The target is a cupin from Actinomycetes, possibly a single domain of the full protein.

Target sequence (its residues carry no prefix below): MFTYAFFVPAGVWDPPHHHCADVHLIVLSGELRLGIGEEFTPSAAETFPSGRFLHVPAGRAHFDGAEVDTVLIGTAVGPWSTEYVSSAWAEGG

Starting antibody Fv (heavy chain H: and light chain L:, each numbered sequentially): VH: QVQLQQSGAELVKPGASVKISCKASGYTFPKDYMNWVKQRPGKGLEWIGQIRPYNGKTNYNGKFKGKATLTADKSSSTAYMQFSSLTSEDSAVYFCARRPAKSPNALDYWGQGTTLTVSS VL: DIQMTQTTSSLSASLGDRVSISCRASQDIGRFLNWYQQKPDGTVKLLIHYNGTLVSGVPSRFSGSGFGTDYSLTITNLEQEDIATYFCQQAYDLPWTFGAGTKLEIK

Computed backbone of the complex, before any changes:
Amino acid sequence: MFTYAFFVPAGVWDPPHHHCADVHLIVLSGELRLGIGEEFTPSAAETFPSGRFLHVPAGRAHFDGAEVDTVLIGTAVGPWSTEYVSSAWAEGG
Amino acid sequence: QVQLQQSGAELVKPGASVKISCKASGYTFPKDYMNWVKQRPGKGLEWIGQIRPYNGKTNYNGKFKGKATLTADKSSSTAYMQFSSLTSEDSAVYFCARRPAKSPNALDYWGQGTTLTVSS
Amino acid sequence: DIQMTQTTSSLSASLGDRVSISCRASQDIGRFLNWYQQKPDGTVKLLIHYNGTLVSGVPSRFSGSGFGTDYSLTITNLEQEDIATYFCQQAYDLPWTFGAGTKLEIK
């Protein structure tokens, strides 16, 4: 298990993706936007202000970003991976 | 190289139906969205809807729901848009355009357009 | 639905000029704003996505700027091939919507 800090610059977004491990985060500063699903519709993203905790289960497709500089603190177990939904479409959906 | 080749111009009577095709090449057709856009002279561009060919999932602009039907044939890499109950308001140029699934919702490649004329 | 407004319907300029085309959203759309060029023959291509990212092959004299509700497309060193109609499009919420377009002419 390891702890990490993650900086999301204002205006940076990741399209729909998932991770092989559970993601546990707290928003240290700024405001994280995160939506669940395989469709990249920014208006559907939930807003997580500073102090909010969130958990994204392993395998759960999501898209996330920020419109203000945002710092996250998180924990993870084992190897980290990011699999984009667009690269997995040949496998079904 | 990505190409979208649309079917030719259509001249139809009011009340008829028409089906416009868009054949894609140069990319993995089922993975990305195919979008349709209407352009009337002096009216700008109107988004009609999109389809993801891999699973047939659609989103429609409410203005065109019940008017347009989007389908796709993965085996021929061809998307279709069918209109029913045509009126003169449907006379326009219609474009197909690709939206990559992982992009910021941009229409990165456009077909040449198909002119539809509904004459009374 | 998010309304996109391009208040200038046509614009005349000389070769070598710098021009800016304005676009306003009816609500905050962040950086989810795209620009398209439609040539006189009707062909359409994407110029800029995500507010300021130039599409590969688009000349660097094109740039996009803005944030929130107010955006502009800037063309420097205007060339004959830049005669076209320019549309903005919001990519924030369905349905995707476009501005009415700004027609650029070279005098």

All structures and effects on binding described here are computed from a model of the interface, and none were measured.

## Candidate 1: L:Tyr92Asn

L:Tyr92, in CDR-L3, lay against Pro42 and Ser43 in a target helix and formed a backbone-to-backbone hydrogen bond with Ser43. With asparagine there, predicted binding was weaker, and no reliable pose emerged. Asparagine retains the backbone groups, so the missing ring was the likelier cause.

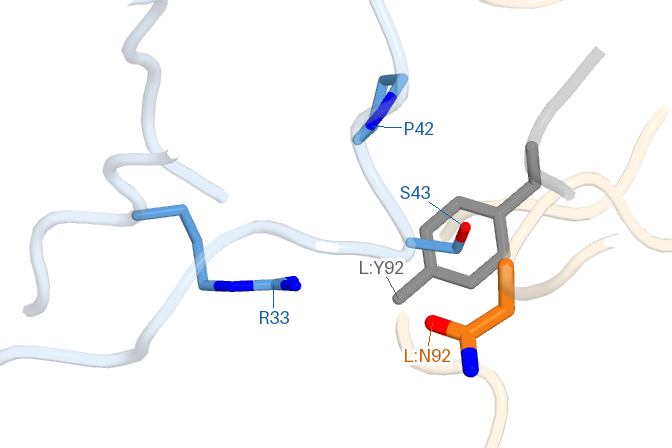
L:Tyr92Asn near Arg33, Pro42 and Ser43, with the old side chain gray, the new one orange and target residues blue. Dashes in these pictures mark polar contacts in a single prediction; some don't hold up in repeat predictions, and the text doesn't count them.

## Candidate 2: L:Gly30Asn

L:Gly30, in CDR-L1, only grazed Glu67. The mutation to asparagine was predicted to be deleterious. The antibody could not be placed with confidence, and so faint an original contact does not explain why.

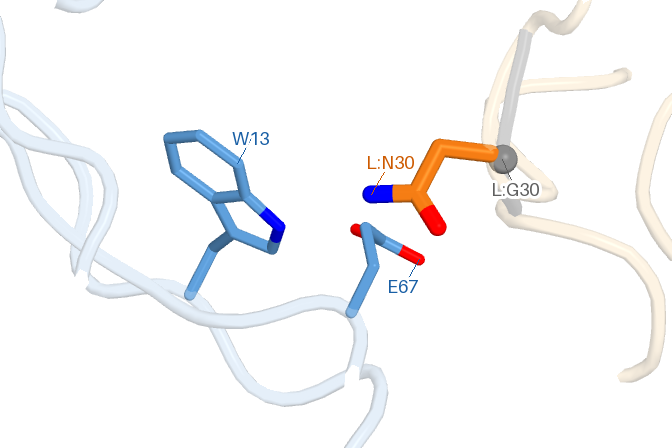
L:Gly30Asn overlaid on the parent pose, with Trp13 and Glu67.

## Candidate 3: L:Tyr50Arg and L:Tyr92Arg

L:Tyr50, in CDR-L2, rested on Gly11 and hydrogen-bonded to its backbone, while L:Tyr92 covered Pro42 and Ser43. The calculation disfavored the double mutation and left the pose uncertain. Flexible, charged side chains may be poor substitutes for flat rings here, though neither mutation can be blamed individually.

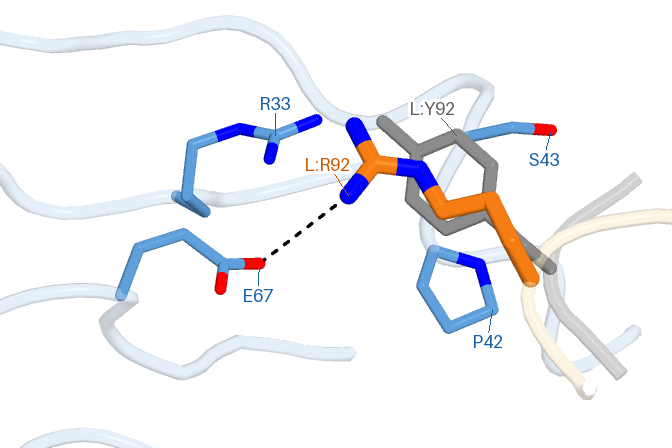
L:Tyr92Arg with Arg33, Pro42, Ser43 and Glu67.

## Candidate 4: H:Tyr54Arg and L:Phe32Arg

H:Tyr54, in CDR-H2, leaned on Trp89, and L:Phe32, in CDR-L1, sat against Trp13, Phe40 and Pro42. Together the arginines were predicted to weaken binding. No dependable pose was found. Placing charges against nonpolar patches was plausibly costly, but the two effects cannot be separated.

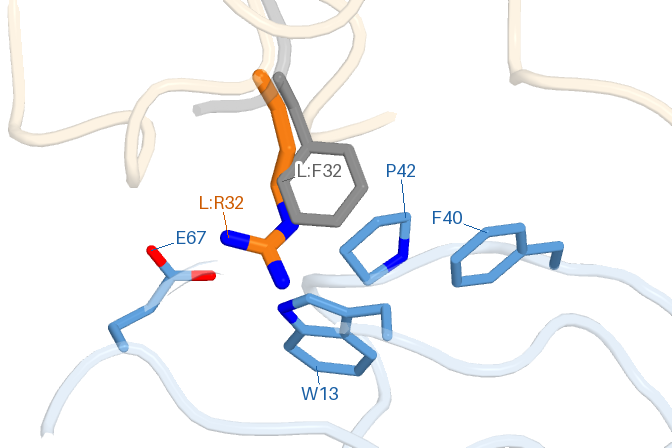
L:Phe32Arg overlaid on the parent pose, with Trp13, Phe40, Pro42 and Glu67.

## Candidate 5: H:Tyr33Gln and L:Arg31Glu

H:Tyr33, in CDR-H1, hydrogen-bonded to Glu39, and L:Arg31, in CDR-L1, brushed Gly11 and Glu67. This pair was predicted to be damaging, and the model settled on no clear pose. Losing the tyrosine, bringing a negative charge near Glu67, or both could have been responsible.

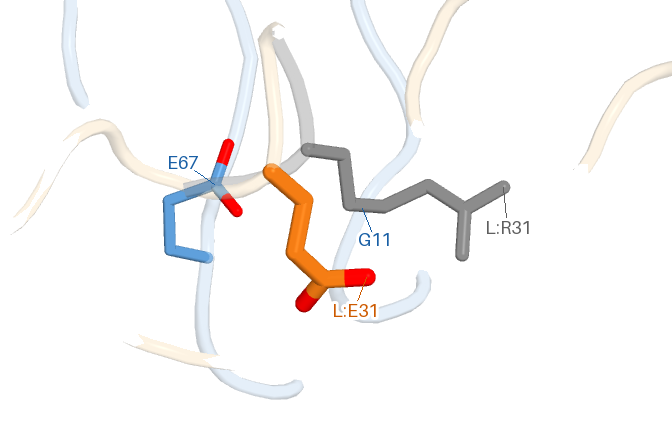
L:Arg31Glu overlaid on the parent pose, with Gly11 and Glu67.

## Candidate 6: L:Asp93Gln

L:Asp93, in CDR-L3, sat against Ser43 and hydrogen-bonded to it. Predicted binding was weaker with glutamine, and the placement was unreliable. A short, negatively charged side chain suits a serine hydroxyl, and the longer, neutral amide may not have reproduced that fit.

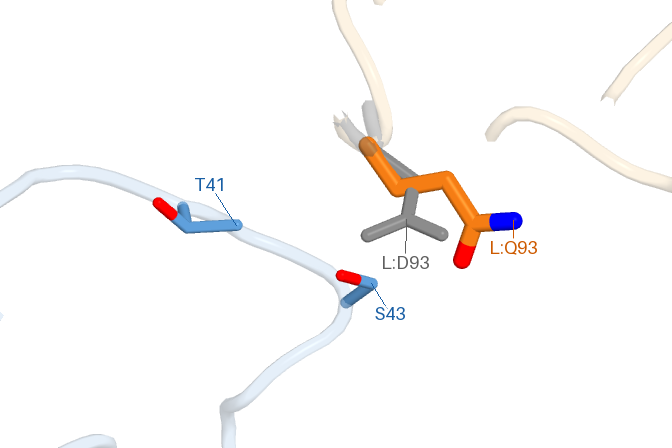
L:Asp93Gln overlaid on the parent pose, with Thr41 and Ser43.

## Candidate 7: H:Asn105Arg

H:Asn105, in CDR-H3, made a hydrogen bond to the backbone of Phe40. Arginine was disfavored by the calculation. Without a trustworthy pose the reason is uncertain, but the much longer side chain may have lacked room.

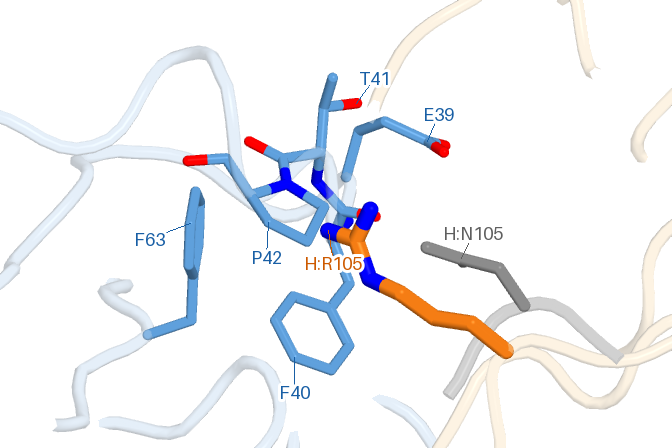
H:Asn105Arg overlaid on the parent pose, with Glu39, Phe40, Thr41, Pro42 and Phe63.

## Candidate 8: L:Tyr92Gln

Here glutamine replaced the tyrosine lying over Pro42 and Ser43. It was predicted to weaken binding and gave no convincing pose. Although longer than asparagine, it presumably still lacked a broad face to lay against proline.

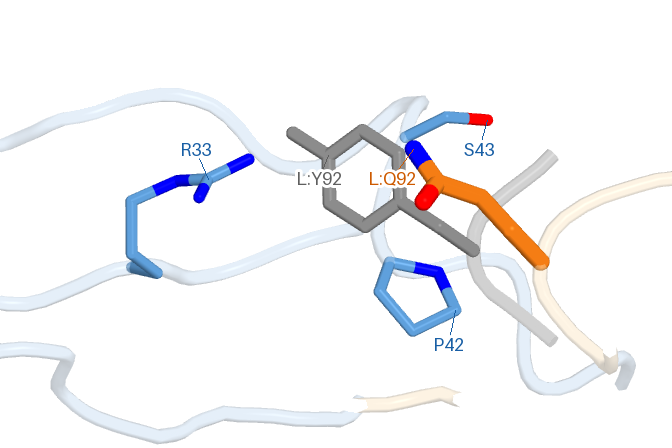
L:Tyr92Gln with Arg33, Pro42 and Ser43.

## Candidate 9: L:Tyr92Ser

Serine preserved a hydroxyl at the same Pro42 and Ser43 contact, on a much smaller side chain. The mutation was predicted to be deleterious, with the pose unresolved. Alongside the asparagine and glutamine results, this suggested that polarity cannot replace the ring.

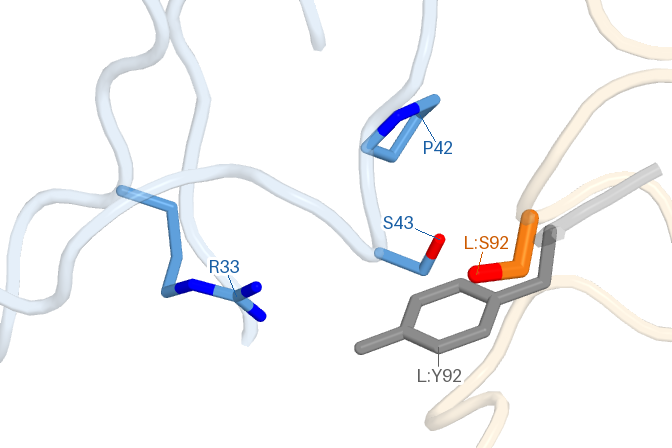
L:Tyr92Ser with Arg33, Pro42 and Ser43.

## Candidate 10: L:Phe32Val

Valine put a small, branched hydrophobe where L:Phe32 had met Trp13, Phe40 and Pro42. The calculation disfavored it and produced no firm placement. Valine was probably too short to span that patch.

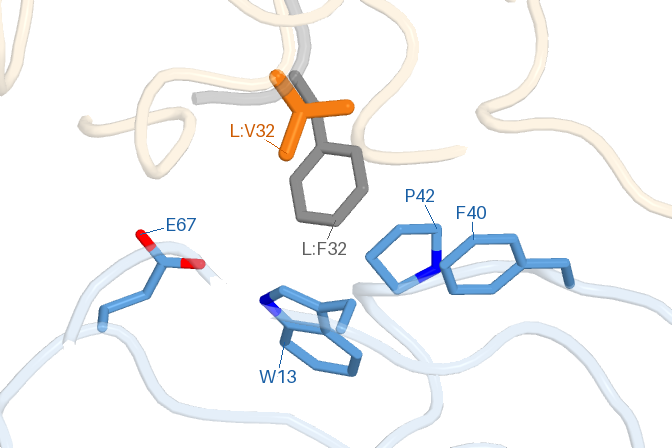
L:Phe32Val overlaid on the parent pose, with Trp13, Phe40, Pro42 and Glu67.

## Candidate 11: H:Pro104Phe

H:Pro104, in CDR-H3, made only glancing contact with Phe40. Phenylalanine was predicted to be neutral, and the parent sequence was kept. The new ring did settle against Phe40, but any gain may have been offset by losing proline's restraint on the loop.

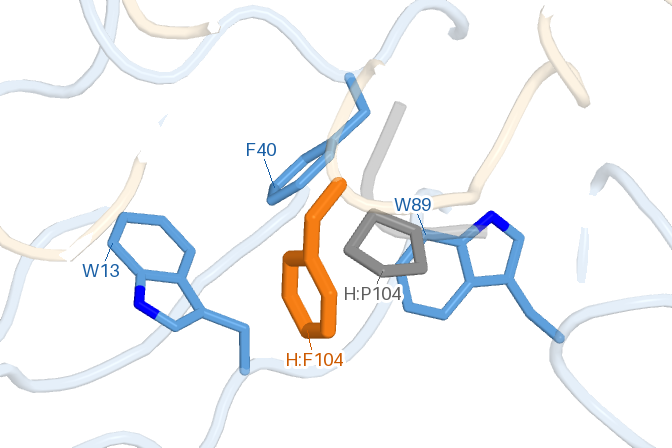
H:Pro104Phe with Trp13, Phe40 and Trp89.

## Candidate 12: L:Phe32Leu

Leucine came closer than valine to the size of the phenylalanine facing Trp13, Phe40 and Pro42. Predicted binding was weaker, and the pose was again doubtful. Hydrophobicity alone seemed insufficient, pointing to a need for a flat aromatic surface.

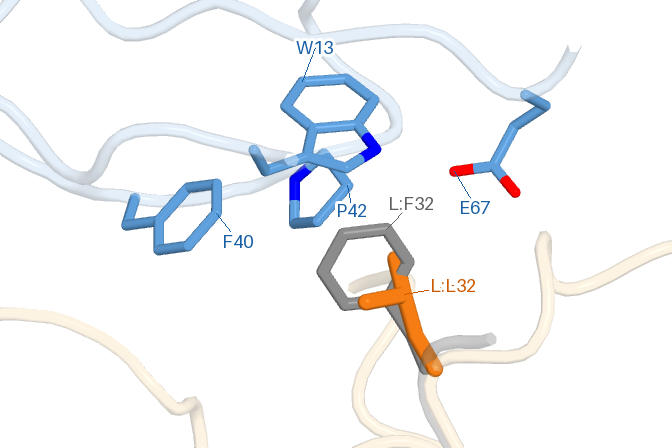
L:Phe32Leu overlaid on the parent pose, with Trp13, Phe40, Pro42 and Glu67.

## Candidate 13: H:Pro30Gln and L:Phe32Trp

H:Pro30, in CDR-H1, had no consistent target contact, while L:Phe32 occupied the Trp13, Phe40 and Pro42 patch. The combination was predicted to be strongly advantageous and became the parent sequence.

L:Trp32 engaged the same patch, and H:Gln30 just reached Trp89, Gly92 and Gly93. Elsewhere, H:Lys31 gained contact with Ala90, H:Tyr33 met Trp89, and H:Arg52 formed a salt bridge with Glu39, while H:Asn105 lost its bond to Phe40. The larger indole may have covered the patch better, and removing proline may have let CDR-H1 adjust, but neither mutation was tried alone.

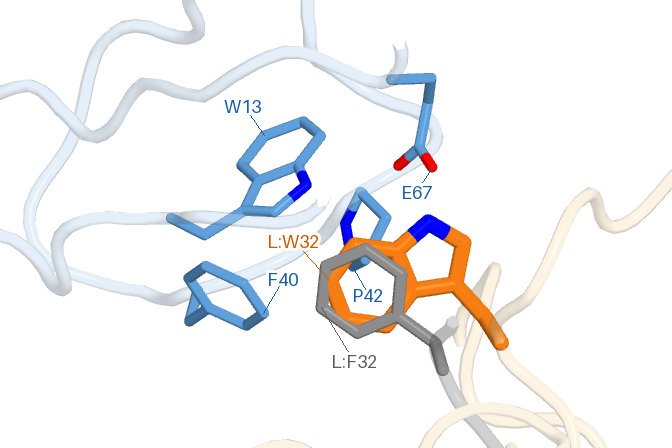
L:Phe32Trp with Trp13, Phe40, Pro42 and Glu67.

## Candidate 14: L:Gly30Arg

In the new parent sequence, L:Gly30 had no stable contact with the target. Arginine was predicted to strengthen binding and was carried forward.

It lay against Arg33 and Glu67 and formed a salt bridge with the latter. Meanwhile L:Arg31 gave up its own bridge to Glu67, and L:Tyr50 lost hydrogen bonds to Trp13 and Glu67. The new pairing and packing apparently outweighed those losses and the like charge of Arg33. Asparagine, tried on the earlier parent, had offered neither this reach nor this charge.

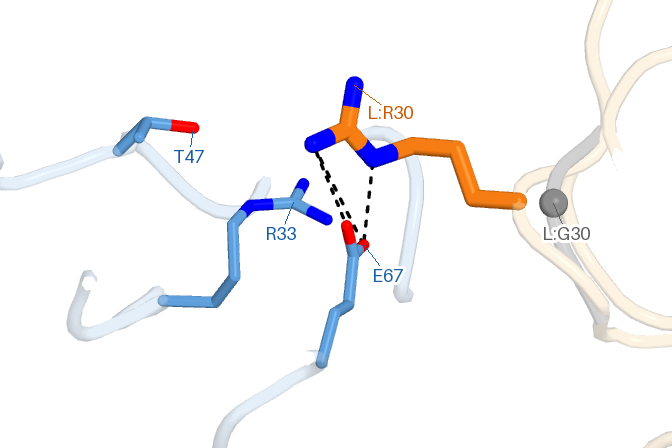
L:Gly30Arg with Arg33, Thr47 and Glu67.

## Candidate 15: L:Leu94Trp

L:Leu94, in CDR-L3, made no lasting contact with the target. Tryptophan was predicted to be beneficial and joined the parent sequence. It rested on Glu39 and Thr41 in a target loop and hydrogen-bonded to Thr41, although H:Tyr33 lost its hydrogen bond to Glu39. Indole combines a wide surface with an NH donor, which likely suited this partly polar spot.

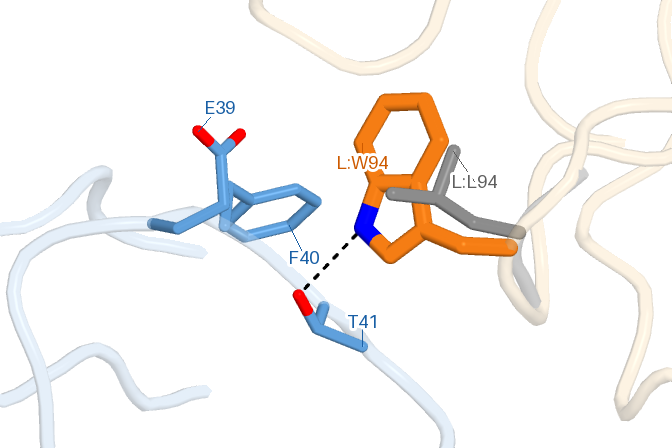
L:Leu94Trp with Glu39, Phe40 and Thr41.

## Candidate 16: H:Tyr54Glu

By now H:Tyr54 lay against Ala88 and Trp89 in a target helix. With glutamate, predicted binding was much weaker, so the parent sequence stood.

The pose shifted, and H:Glu54 hydrogen-bonded to Ser87. H:Lys31 left Ala90 for Ala88 and a backbone hydrogen bond with Ser86. H:Ala101 gained a backbone hydrogen bond with Trp89, but H:Tyr33 no longer lay against Glu39 or Trp89. The new polar contacts seemingly could not make up for the lost aromatic packing.

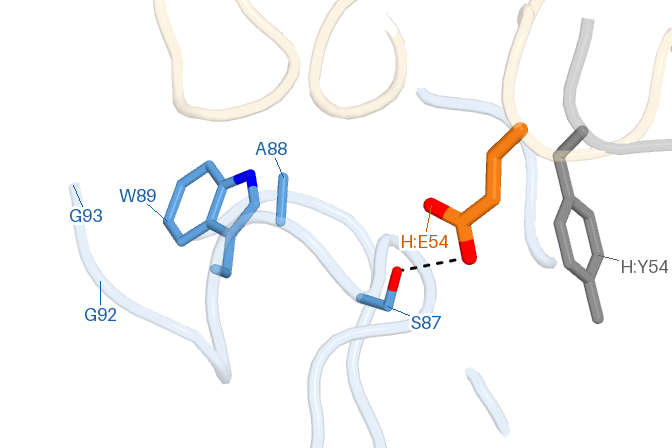
H:Tyr54Glu with Ser87, Ala88, Trp89, Gly92 and Gly93.

## What the predictions favor

Candidate 15 was the best design, carrying H:Pro30Gln, L:Gly30Arg, L:Phe32Trp and L:Leu94Trp. Its interface was confidently modelled, and its predicted binding was much stronger than at the start.

Final sequence: VH: QVQLQQSGAELVKPGASVKISCKASGYTFQKDYMNWVKQRPGKGLEWIGQIRPYNGKTNYNGKFKGKATLTADKSSSTAYMQFSSLTSEDSAVYFCARRPAKSPNALDYWGQGTTLTVSS VL: DIQMTQTTSSLSASLGDRVSISCRASQDIRRWLNWYQQKPDGTVKLLIHYNGTLVSGVPSRFSGSGFGTDYSLTITNLEQEDIATYFCQQAYDWPWTFGAGTKLEIK

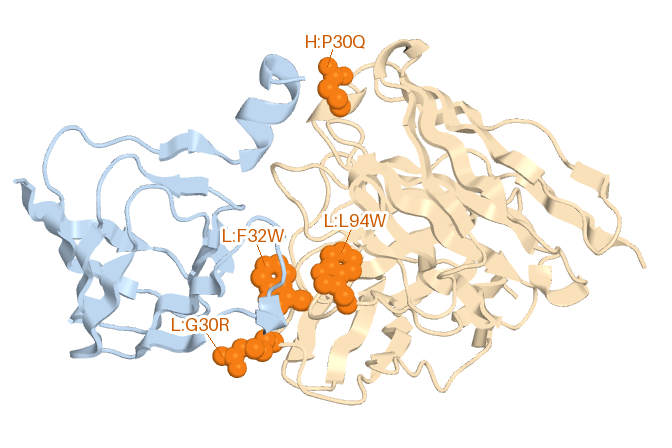
The final complex, with the target pale blue, the antibody pale orange and side chains that differ from the start as orange spheres.

Above all, the predictions favored aromatic rings: L:Trp32 on Trp13, Phe40 and Pro42, L:Tyr92 on Pro42 and Ser43, L:Trp94 on Glu39 and Thr41, and H:Tyr54 on Ala88 and Trp89. H:Tyr33 on Glu39 and Trp89, and L:Tyr50 on Gly11, added to this surface, though each was mutated only as part of a pair.

Around the rings, they favored matched polar partners: a long, positive side chain at L:30 for Glu67 and an aspartate at L:93 for Ser43. In the final model, H:Arg52 paired with Glu38 and Glu39, while H:Arg99 paired with Glu39 and bonded to the Phe40 backbone.

The calculations argued against aliphatic residues at L:32, ringless polar ones at L:92, glutamate at H:54, asparagine at L:30 and arginine at H:105. Extra contact was not enough in itself, since a ring at H:104 brought no predicted gain. They favored keeping the existing positions aromatic and extending side chains where a complementary target group was within reach.